The target is a DUF1508 domain-containing protein from Cupriavidus.

Target sequence: MTGASCYDPPNSGALAMELKYKGREISIQAKKDSGGQWDWSYGIRGHGHRHNTGALAPTESVAIDNAYACAKREIDQATSGDAND

Starting binder, a nanobody numbered sequentially along its chain: QVQLVESGGGSVQAGGSLRLSCAASGSISSLSLMGWYRQAPGKQRELVAAILSLGTTSYADFVKGRFTISRDNAKNTVYLQMNSLKPEDTAVYYCKAARLPSDGSGDYEHYWGQGTQVTVSS

Predicted structure:
Amino acid sequence: MTGASCYDPPNSGALAMELKYKGREISIQAKKDSGGQWDWSYGIRGHGHRHNTGALAPTESVAIDNAYACAKREIDQATSGDAND
Amino acid sequence: QVQLVESGGGSVQAGGSLRLSCAASGSISSLSLMGWYRQAPGKQRELVAAILSLGTTSYADFVKGRFTISRDNAKNTVYLQMNSLKPEDTAVYYCKAARLPSDGSGDYEHYWGQGTQVTVSS
Repeated sequence: MTGASCYDPPNSGALAMELKYKGREISIQAKKDSGGQWDWSYGIRGHGHRHNTGALAPTESVAIDNAYACAKREIDQATSGDAND
Repeated sequence: QVQLVESGGGSVQAGGSLRLSCAASGSISSLSLMGWYRQAPGKQRELVAAILSLGTTSYADFVKGRFTISRDNAKNTVYLQMNSLKPEDTAVYYCKAARLPSDGSGDYEHYWGQGTQVTVSS
């Protein structure tokens, strides 16, 4: 077992859902846990990968929407900071 | 076991419009995403637009407001309204769908249509 953190890469061979926002490529994965709720993660090309650190989602659809909303917020914050600096 | 059938492609002059349709059939419950990709000769297939099951949309930057994706869940059909077409939009357009198995394990399943040609003349 590697001494991996909570940021271990997604399953090998798993295909993330690809989305775009403001020219940035976003990859999203969702996984159902044993309790029937959904966890999620996203990657932004050039910014790295993030995992959900809050409550799990009740459905896959909500998990995916949550991931995309978080990715968009991260992109907006980076873009706003660049424009203001 | 998802089948995707595209329609609506064809030839138009630059500045014209086309509306693509993609009807999904088969085991279509739990489709998480539907969308459109395109591939021009000698180029890699690229995302054009996607729509999530709750209605959230995503667009490639080159779209710049010219295309609109929409979804009719009752008909399991996704549409791409393409306005202000440019010769650079000439490509085969592929419908795509994705889902995760209902047990939430494993990889996303990805399904592709056979493509529909869009040709934009200057």

Every structure and effect on binding described here is predicted by a model, not measured.

## Step 1: Positions 54 and 108

Problem: The starting binder is the first template, the design to beat. What happens on mutating its leucine 54 to arginine in CDR2 and tyrosine 108 to isoleucine in CDR3?

Solution: Predicted binding is far weaker, so the template stays. Leu54 lay against target Ser61, Val62 and Asp65, while Tyr108 touched target Met17 and hydrogen-bonded to Glu60. The variant cannot be placed reliably, and neither mutation can be blamed alone.

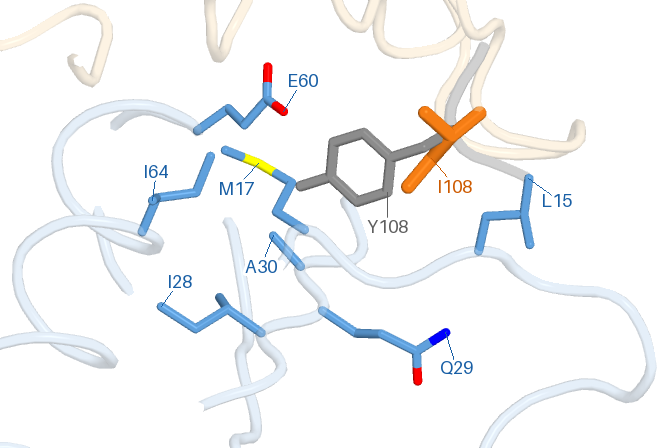
Tyrosine 108 to isoleucine, laid onto the earlier pose, with the old side chain gray, the new one orange and target residues, including Met17 and Glu60, blue. Dashes in these pictures mark polar contacts in a single prediction; the text counts only contacts that most of the models share.

## Step 2: Positions 31 and 107

Problem: How does the binder fare with leucine 31 to phenylalanine in CDR1 and aspartate 107 to tyrosine in CDR3?

Solution: It comes out ahead in the prediction and becomes the template. Residue 31 has no lasting target contact in either form, and Tyr107 only grazes target Ala14, where Asp107 had rested. These contacts do not explain the gain.

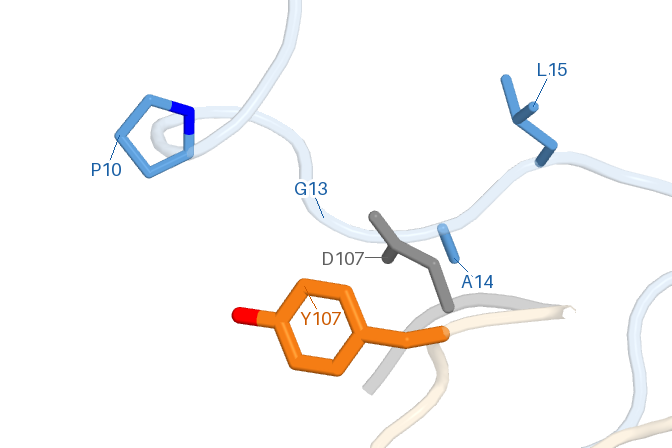
Aspartate 107 to tyrosine, with target Pro10, Gly13, Ala14 and Leu15.

## Step 3: Positions 54 and 100

Problem: What follows from mutating leucine 54 to alanine and, in CDR3, leucine 100 to glutamate?

Solution: The pair is expected to reduce affinity sharply and is dropped. Leu54 covered the target helix, and Leu100 met target Trp38 and Glu60. No dependable pose emerges, but alanine may cover too little surface, and glutamate may repel Glu60.

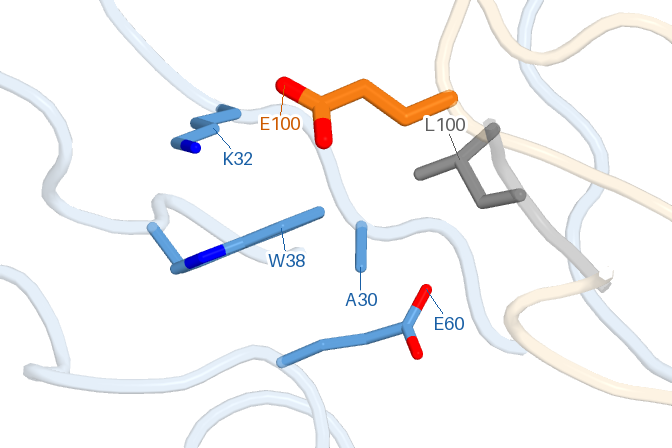
Leucine 100 to glutamate, with target Trp38 and Glu60.

## Step 4: Positions 33 and 110

Problem: What is the effect of leucine 33 to alanine in CDR1 with histidine 110 to asparagine in CDR3?

Solution: The variant is predicted to bind more tightly and becomes the template. Leu33 touched target Met17 and Leu19; Ala33 touches Leu15 and Met17. Residue 110 leaves target Leu15 and just brushes Ala16.

Binder Tyr37 now reaches target Met17, Leu52 reaches target Tyr68, and Lys96 hydrogen-bonds to the target's Ala16 backbone. Meanwhile, binder Asp61 and Tyr108 lose target Lys22 and Met17, respectively. Smaller side chains may let the target loop settle differently, though the credit belongs to the pair.

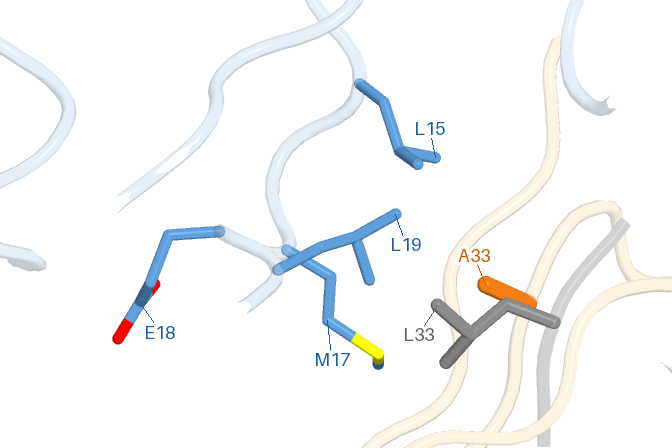
Leucine 33 to alanine, with target Leu15, Met17 and Leu19.

## Step 5: Positions 102 and 107

Problem: Within CDR3, what comes of serine 102 to leucine and tyrosine 107 to methionine?

Solution: Predicted affinity is about the same, and the template is kept. Ser102 skimmed target Lys32 and Tyr107 leaned on target Ser12. Neither replacement holds a contact, suggesting that those interactions contribute little.

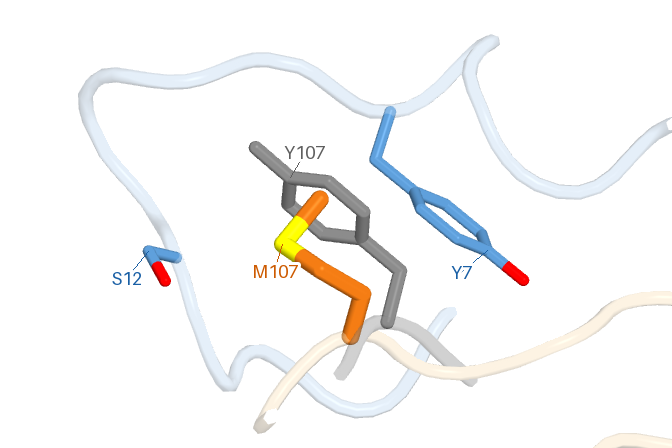
Tyrosine 107 to methionine, with target Tyr7 and Ser12.

## Step 6: Positions 58 and 108

Problem: Serine 58 to alanine in CDR2 and tyrosine 108 to phenylalanine each remove a hydroxyl. How does the binder respond?

Solution: It is far less likely to bind, by the model, and both are discarded. Ser58 hydrogen-bonded to target Tyr68 and the Lys20 backbone and touched Leu19; Ala58 merely rests against Tyr68. Phe108 loses the hydrogen bond to target Glu60, though it gains a backbone bond to Ala14 and contacts with Ala16, Met17 and Ile64.

The binder also shifts, undoing the contacts its Tyr37 and Lys96 gained in step 4. One or both hydroxyls probably help fix its position.

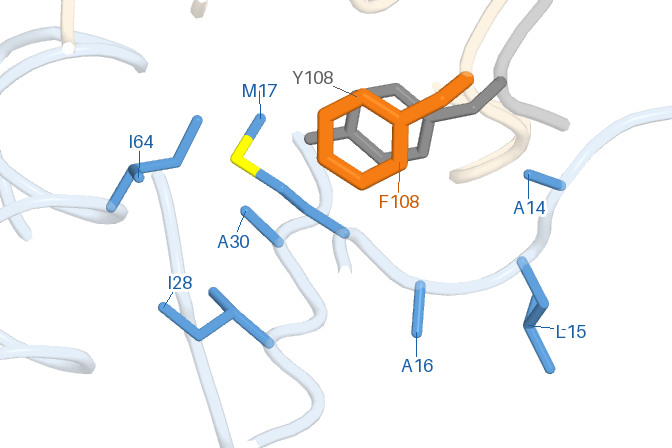
Tyrosine 108 to phenylalanine, with target Ala14, Ala16, Met17 and Ile64.

## Step 7: Positions 54 and 107

Problem: Where do leucine 54 to tyrosine and tyrosine 107 to arginine leave the design?

Solution: It falls far behind in the prediction, so the template stands. Leu54 sat on target Ser61, Val62 and Asp65, and Tyr107 on target Ser12; the new contacts are too uncertain to describe. Since position 107 tolerated methionine, a poor fit of the ring at 54 is the likelier cause.

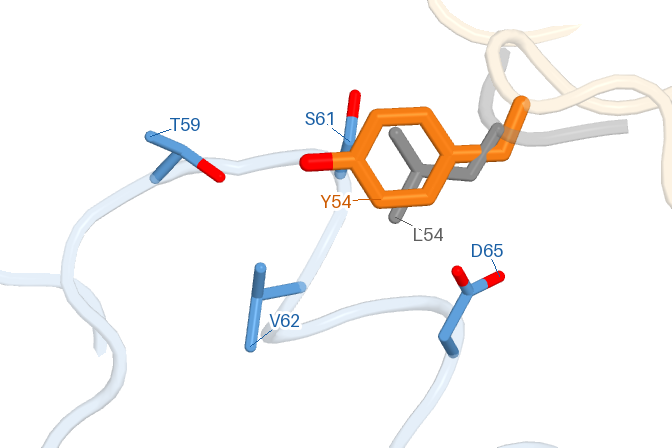
Leucine 54 to tyrosine, with target Ser61, Val62 and Asp65.

## Step 8: Position 107

Problem: What does reverting tyrosine 107 to aspartate do on its own?

Solution: Expected affinity hardly moves, and the template retains Tyr107. Contact with target Ser12 gives way to a faint touch on Gly13. Tyrosine thus seems dispensable here, although it arrived in a favorable pair.

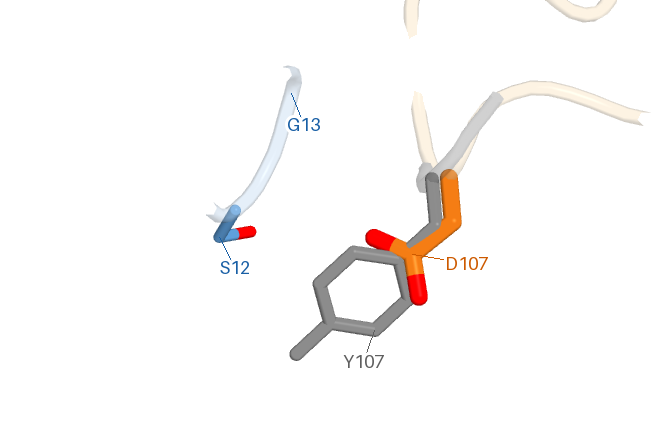
Tyrosine 107 to aspartate, with target Ser12 and Gly13.

## Step 9: Positions 52 and 54

Problem: How does CDR2 take leucine 52 to proline together with leucine 54 to proline?

Solution: The model predicts much weaker binding, and neither is kept. Leu52 contacted target Leu19, Ile64 and Tyr68, beside Leu54's patch on the helix. The variant has no trustworthy pose. Proline restricts the backbone and lacks leucine's reach, so it may distort the loop while giving up contact.

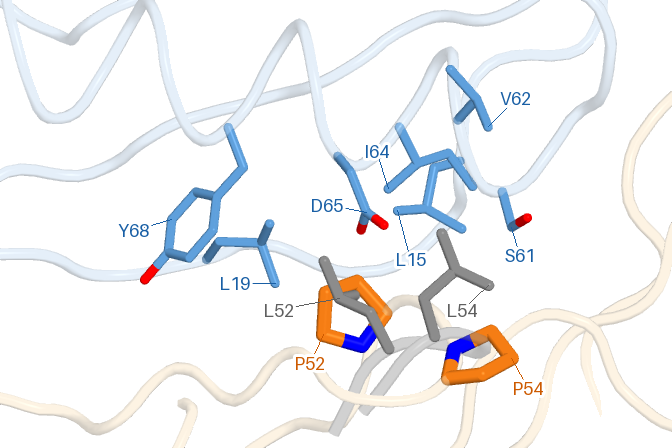
Leucine 52 to proline and leucine 54 to proline, with target Leu19, Ser61, Ile64 and Asp65.

## Step 10: Position 52

Problem: What about leucine 52 to methionine alone?

Solution: This mutation is expected to reduce affinity, so Leu52 stays. Methionine meets the same target residues, Leu19, Ile64 and Tyr68, while binder Asp61 loses target Gly23. Branched leucine may fit this hydrophobic patch better than a more flexible chain.

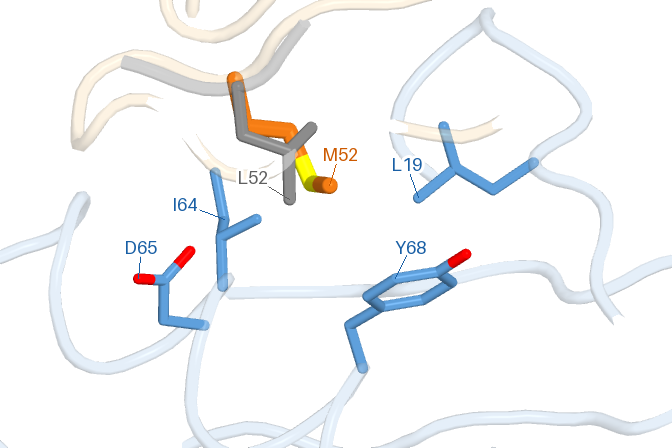
Leucine 52 to methionine, with target Leu19, Ile64 and Tyr68.

## Step 11: Position 98

Problem: What results from alanine 98 to tyrosine in CDR3?

Solution: The prediction is roughly level, leaving the template unchanged. Ala98 scarcely reached target Leu15, whereas Tyr98 lies against Met17 and hydrogen-bonds to the Glu18 backbone. The binder moves: its Tyr108 gains target Ala16 and Met17, but its Ala33, Tyr37 and Lys96 lose contacts with that loop. Gains and losses appear to cancel.

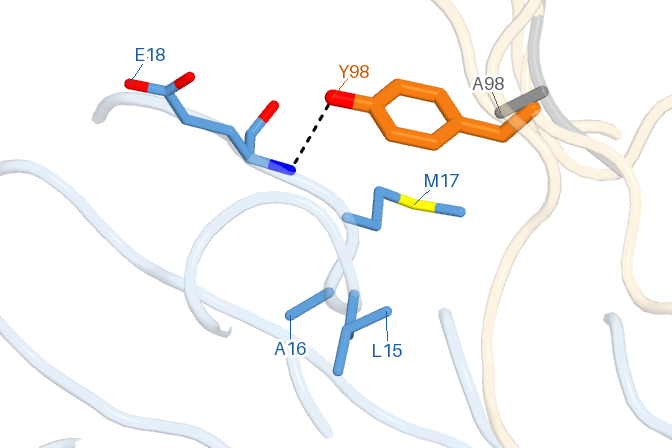
Alanine 98 to tyrosine, with target Leu15 through Glu18.

## Step 12: Positions 97 and 108

Problem: How do alanine 97 to isoleucine and tyrosine 108 to phenylalanine act together in CDR3?

Solution: They make binding much less likely, by the model, and are set aside. Residue 97 loses its slight touch on target Met17. Phe108 stays against target Gly13, Ala14 and Leu15 and adds Ile64, but cannot hydrogen-bond to Glu60. As in step 6, the hydroxyl is implicated without being isolated.

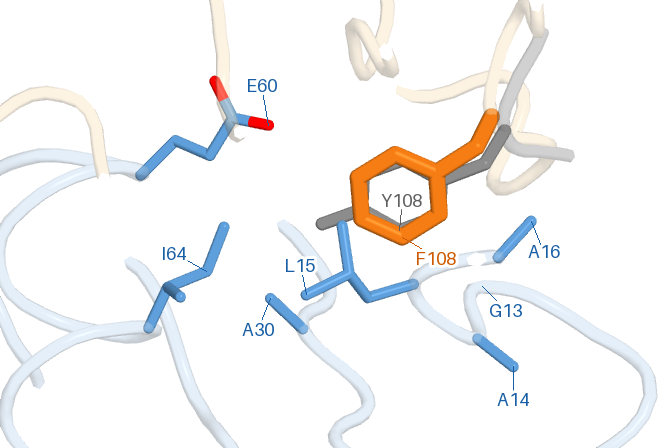
Tyrosine 108 to phenylalanine, with target Gly13, Ala14, Leu15, Glu60 and Ile64.

## Step 13: Position 98

Problem: What results from alanine 98 to valine?

Solution: Valine is expected to enhance affinity and joins the template. A marginal contact with target Leu15 is replaced by packing against Ala16 and Met17, although binder Ala33 loses target Leu15 and Leu52 loses target Tyr68. Valine seems large enough to reach the loop without displacing the binder as tyrosine did.

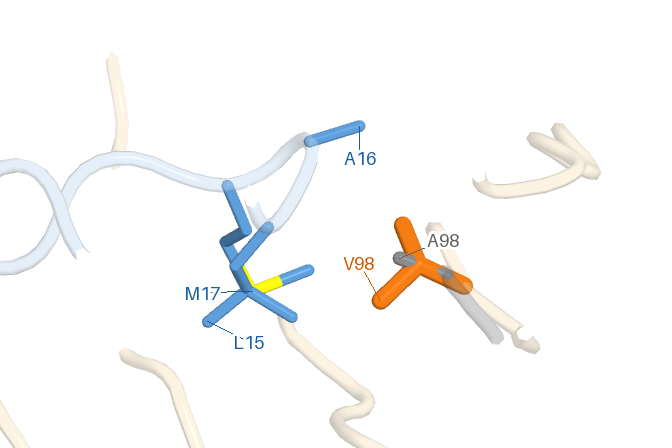
Alanine 98 to valine, with target Leu15, Ala16 and Met17.

## Step 14: Positions 35 and 100

Problem: What happens with glycine 35 to lysine in CDR1 and leucine 100 to serine?

Solution: The variant comes out behind in the prediction and is not adopted. Gly35 grazed target Met17, while Lys35 hydrogen-bonds to the target's Glu18 backbone. Ser100 keeps target Glu60 but loses Trp38.

The binder repositions, its Tyr107 and Tyr108 gaining loop contacts as its Tyr37 and Lys96 lose theirs. Crowding by lysine or lost hydrophobic contact at 100 could be responsible.

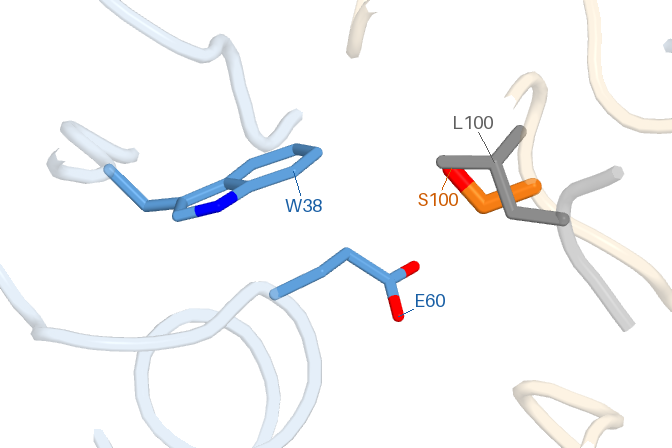
Leucine 100 to serine, with target Trp38 and Glu60.

## Step 15: Positions 53 and 59

Problem: In CDR2, what is the effect of serine 53 to aspartate and tyrosine 59 to isoleucine?

Solution: Modelled binding is essentially unchanged, so the template remains. Asp53 preserves the hydrogen bond to target Ser61 and also presses against it, while residue 59 stays at the fringe of target Lys20. Binder Asp61 gains contacts with target Lys22 and Gly23, to no evident benefit.

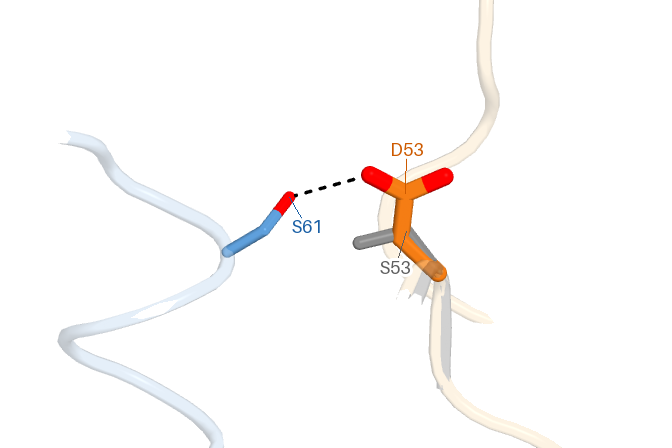
Serine 53 to aspartate, with target Ser61.

## Step 16: Positions 32 and 105

Problem: How does the binder fare with serine 32 to tryptophan in CDR1 and serine 105 to glutamine in CDR3?

Solution: It is predicted to bind far more weakly, and both serines stay. Trp32 contacts target Ala16, Glu60 and Ile64 but forfeits serine's hydrogen bond to Glu60. Gln105 loses a backbone hydrogen bond to target Ser12 and only skims Lys31 and Lys32.

Despite new framework contacts, the bonds from binder Thr56 to target Asp65 and from binder Gly106 to target Gly13 also vanish. Added bulk apparently cannot replace these polar links.

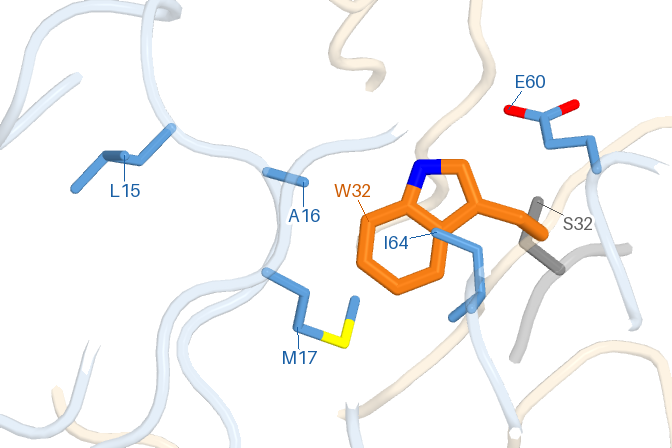
Serine 32 to tryptophan, with target Ala16, Glu60 and Ile64.

## Step 17: Positions 58 and 105

Problem: What comes of serine 58 to asparagine with serine 105 to alanine?

Solution: Expected affinity drops steeply, and the template is kept. Asn58 retains serine's contacts with target Leu19, Lys20 and Tyr68. Ala105, however, lets go of target Ser12, and binder Gly106 loses its backbone bond to target Gly13. Elsewhere, binder Leu52 trades target Leu19 for Tyr68, and binder Asp61 bonds to target Gly23. The loosened CDR3 pairing echoes step 16 and may explain the drop, though Asn58 could contribute.

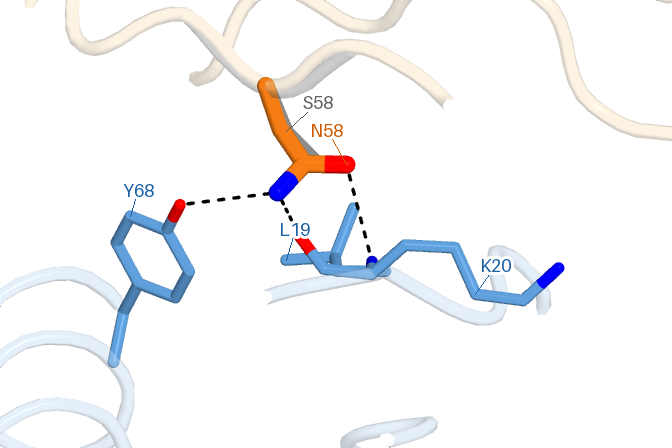
Serine 58 to asparagine, with the old binder laid onto the new pose beside target Leu19, Lys20 and Tyr68.

## The resulting design

The best design is the template from step 13, which comes out far ahead of the start in the prediction and has a confidently modelled interface. It carries leucine 31 to phenylalanine, leucine 33 to alanine, alanine 98 to valine, aspartate 107 to tyrosine and histidine 110 to asparagine.

Final sequence: QVQLVESGGGSVQAGGSLRLSCAASGSISSFSAMGWYRQAPGKQRELVAAILSLGTTSYADFVKGRFTISRDNAKNTVYLQMNSLKPEDTAVYYCKAVRLPSDGSGYYENYWGQGTQVTVSS

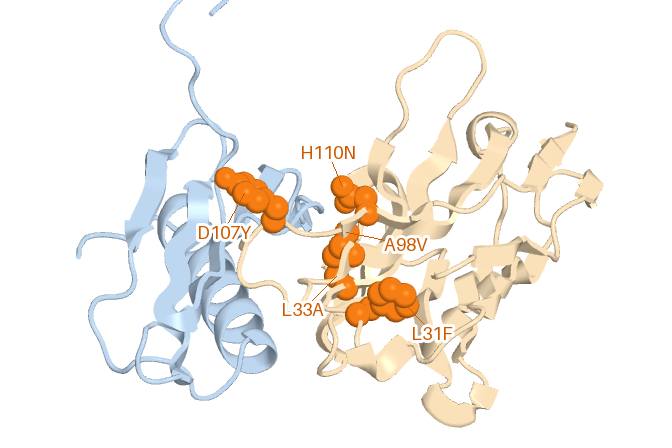
The final complex, with the target pale blue, the binder pale orange and side chains that differ from the start as orange spheres.

## What this target wants

The predictions favor leucines at binder positions 52 and 54, against target Leu19 and the helix, and at 100, against target Trp38. Around target Met17, they favor compact nonpolar residues, Ala33 and Val98, alongside binder Tyr37 and Lys96. Of these preferences, only Leu52 and Val98 rest on single mutations.

They also favor keeping the binder's hydrogen bonds: Ser32 and Tyr108 to target Glu60, Ser58 to target Lys20 and Tyr68, and the backbone of Ser105 and Gly106 to target Ser12 and Gly13. Binder positions 53, 59, 102 and 107 tolerate the substitutions tried. The changes to avoid, by the model, are replacing those three leucines, removing the hydroxyls, or adding bulk that wins new contacts at the cost of existing hydrogen bonds.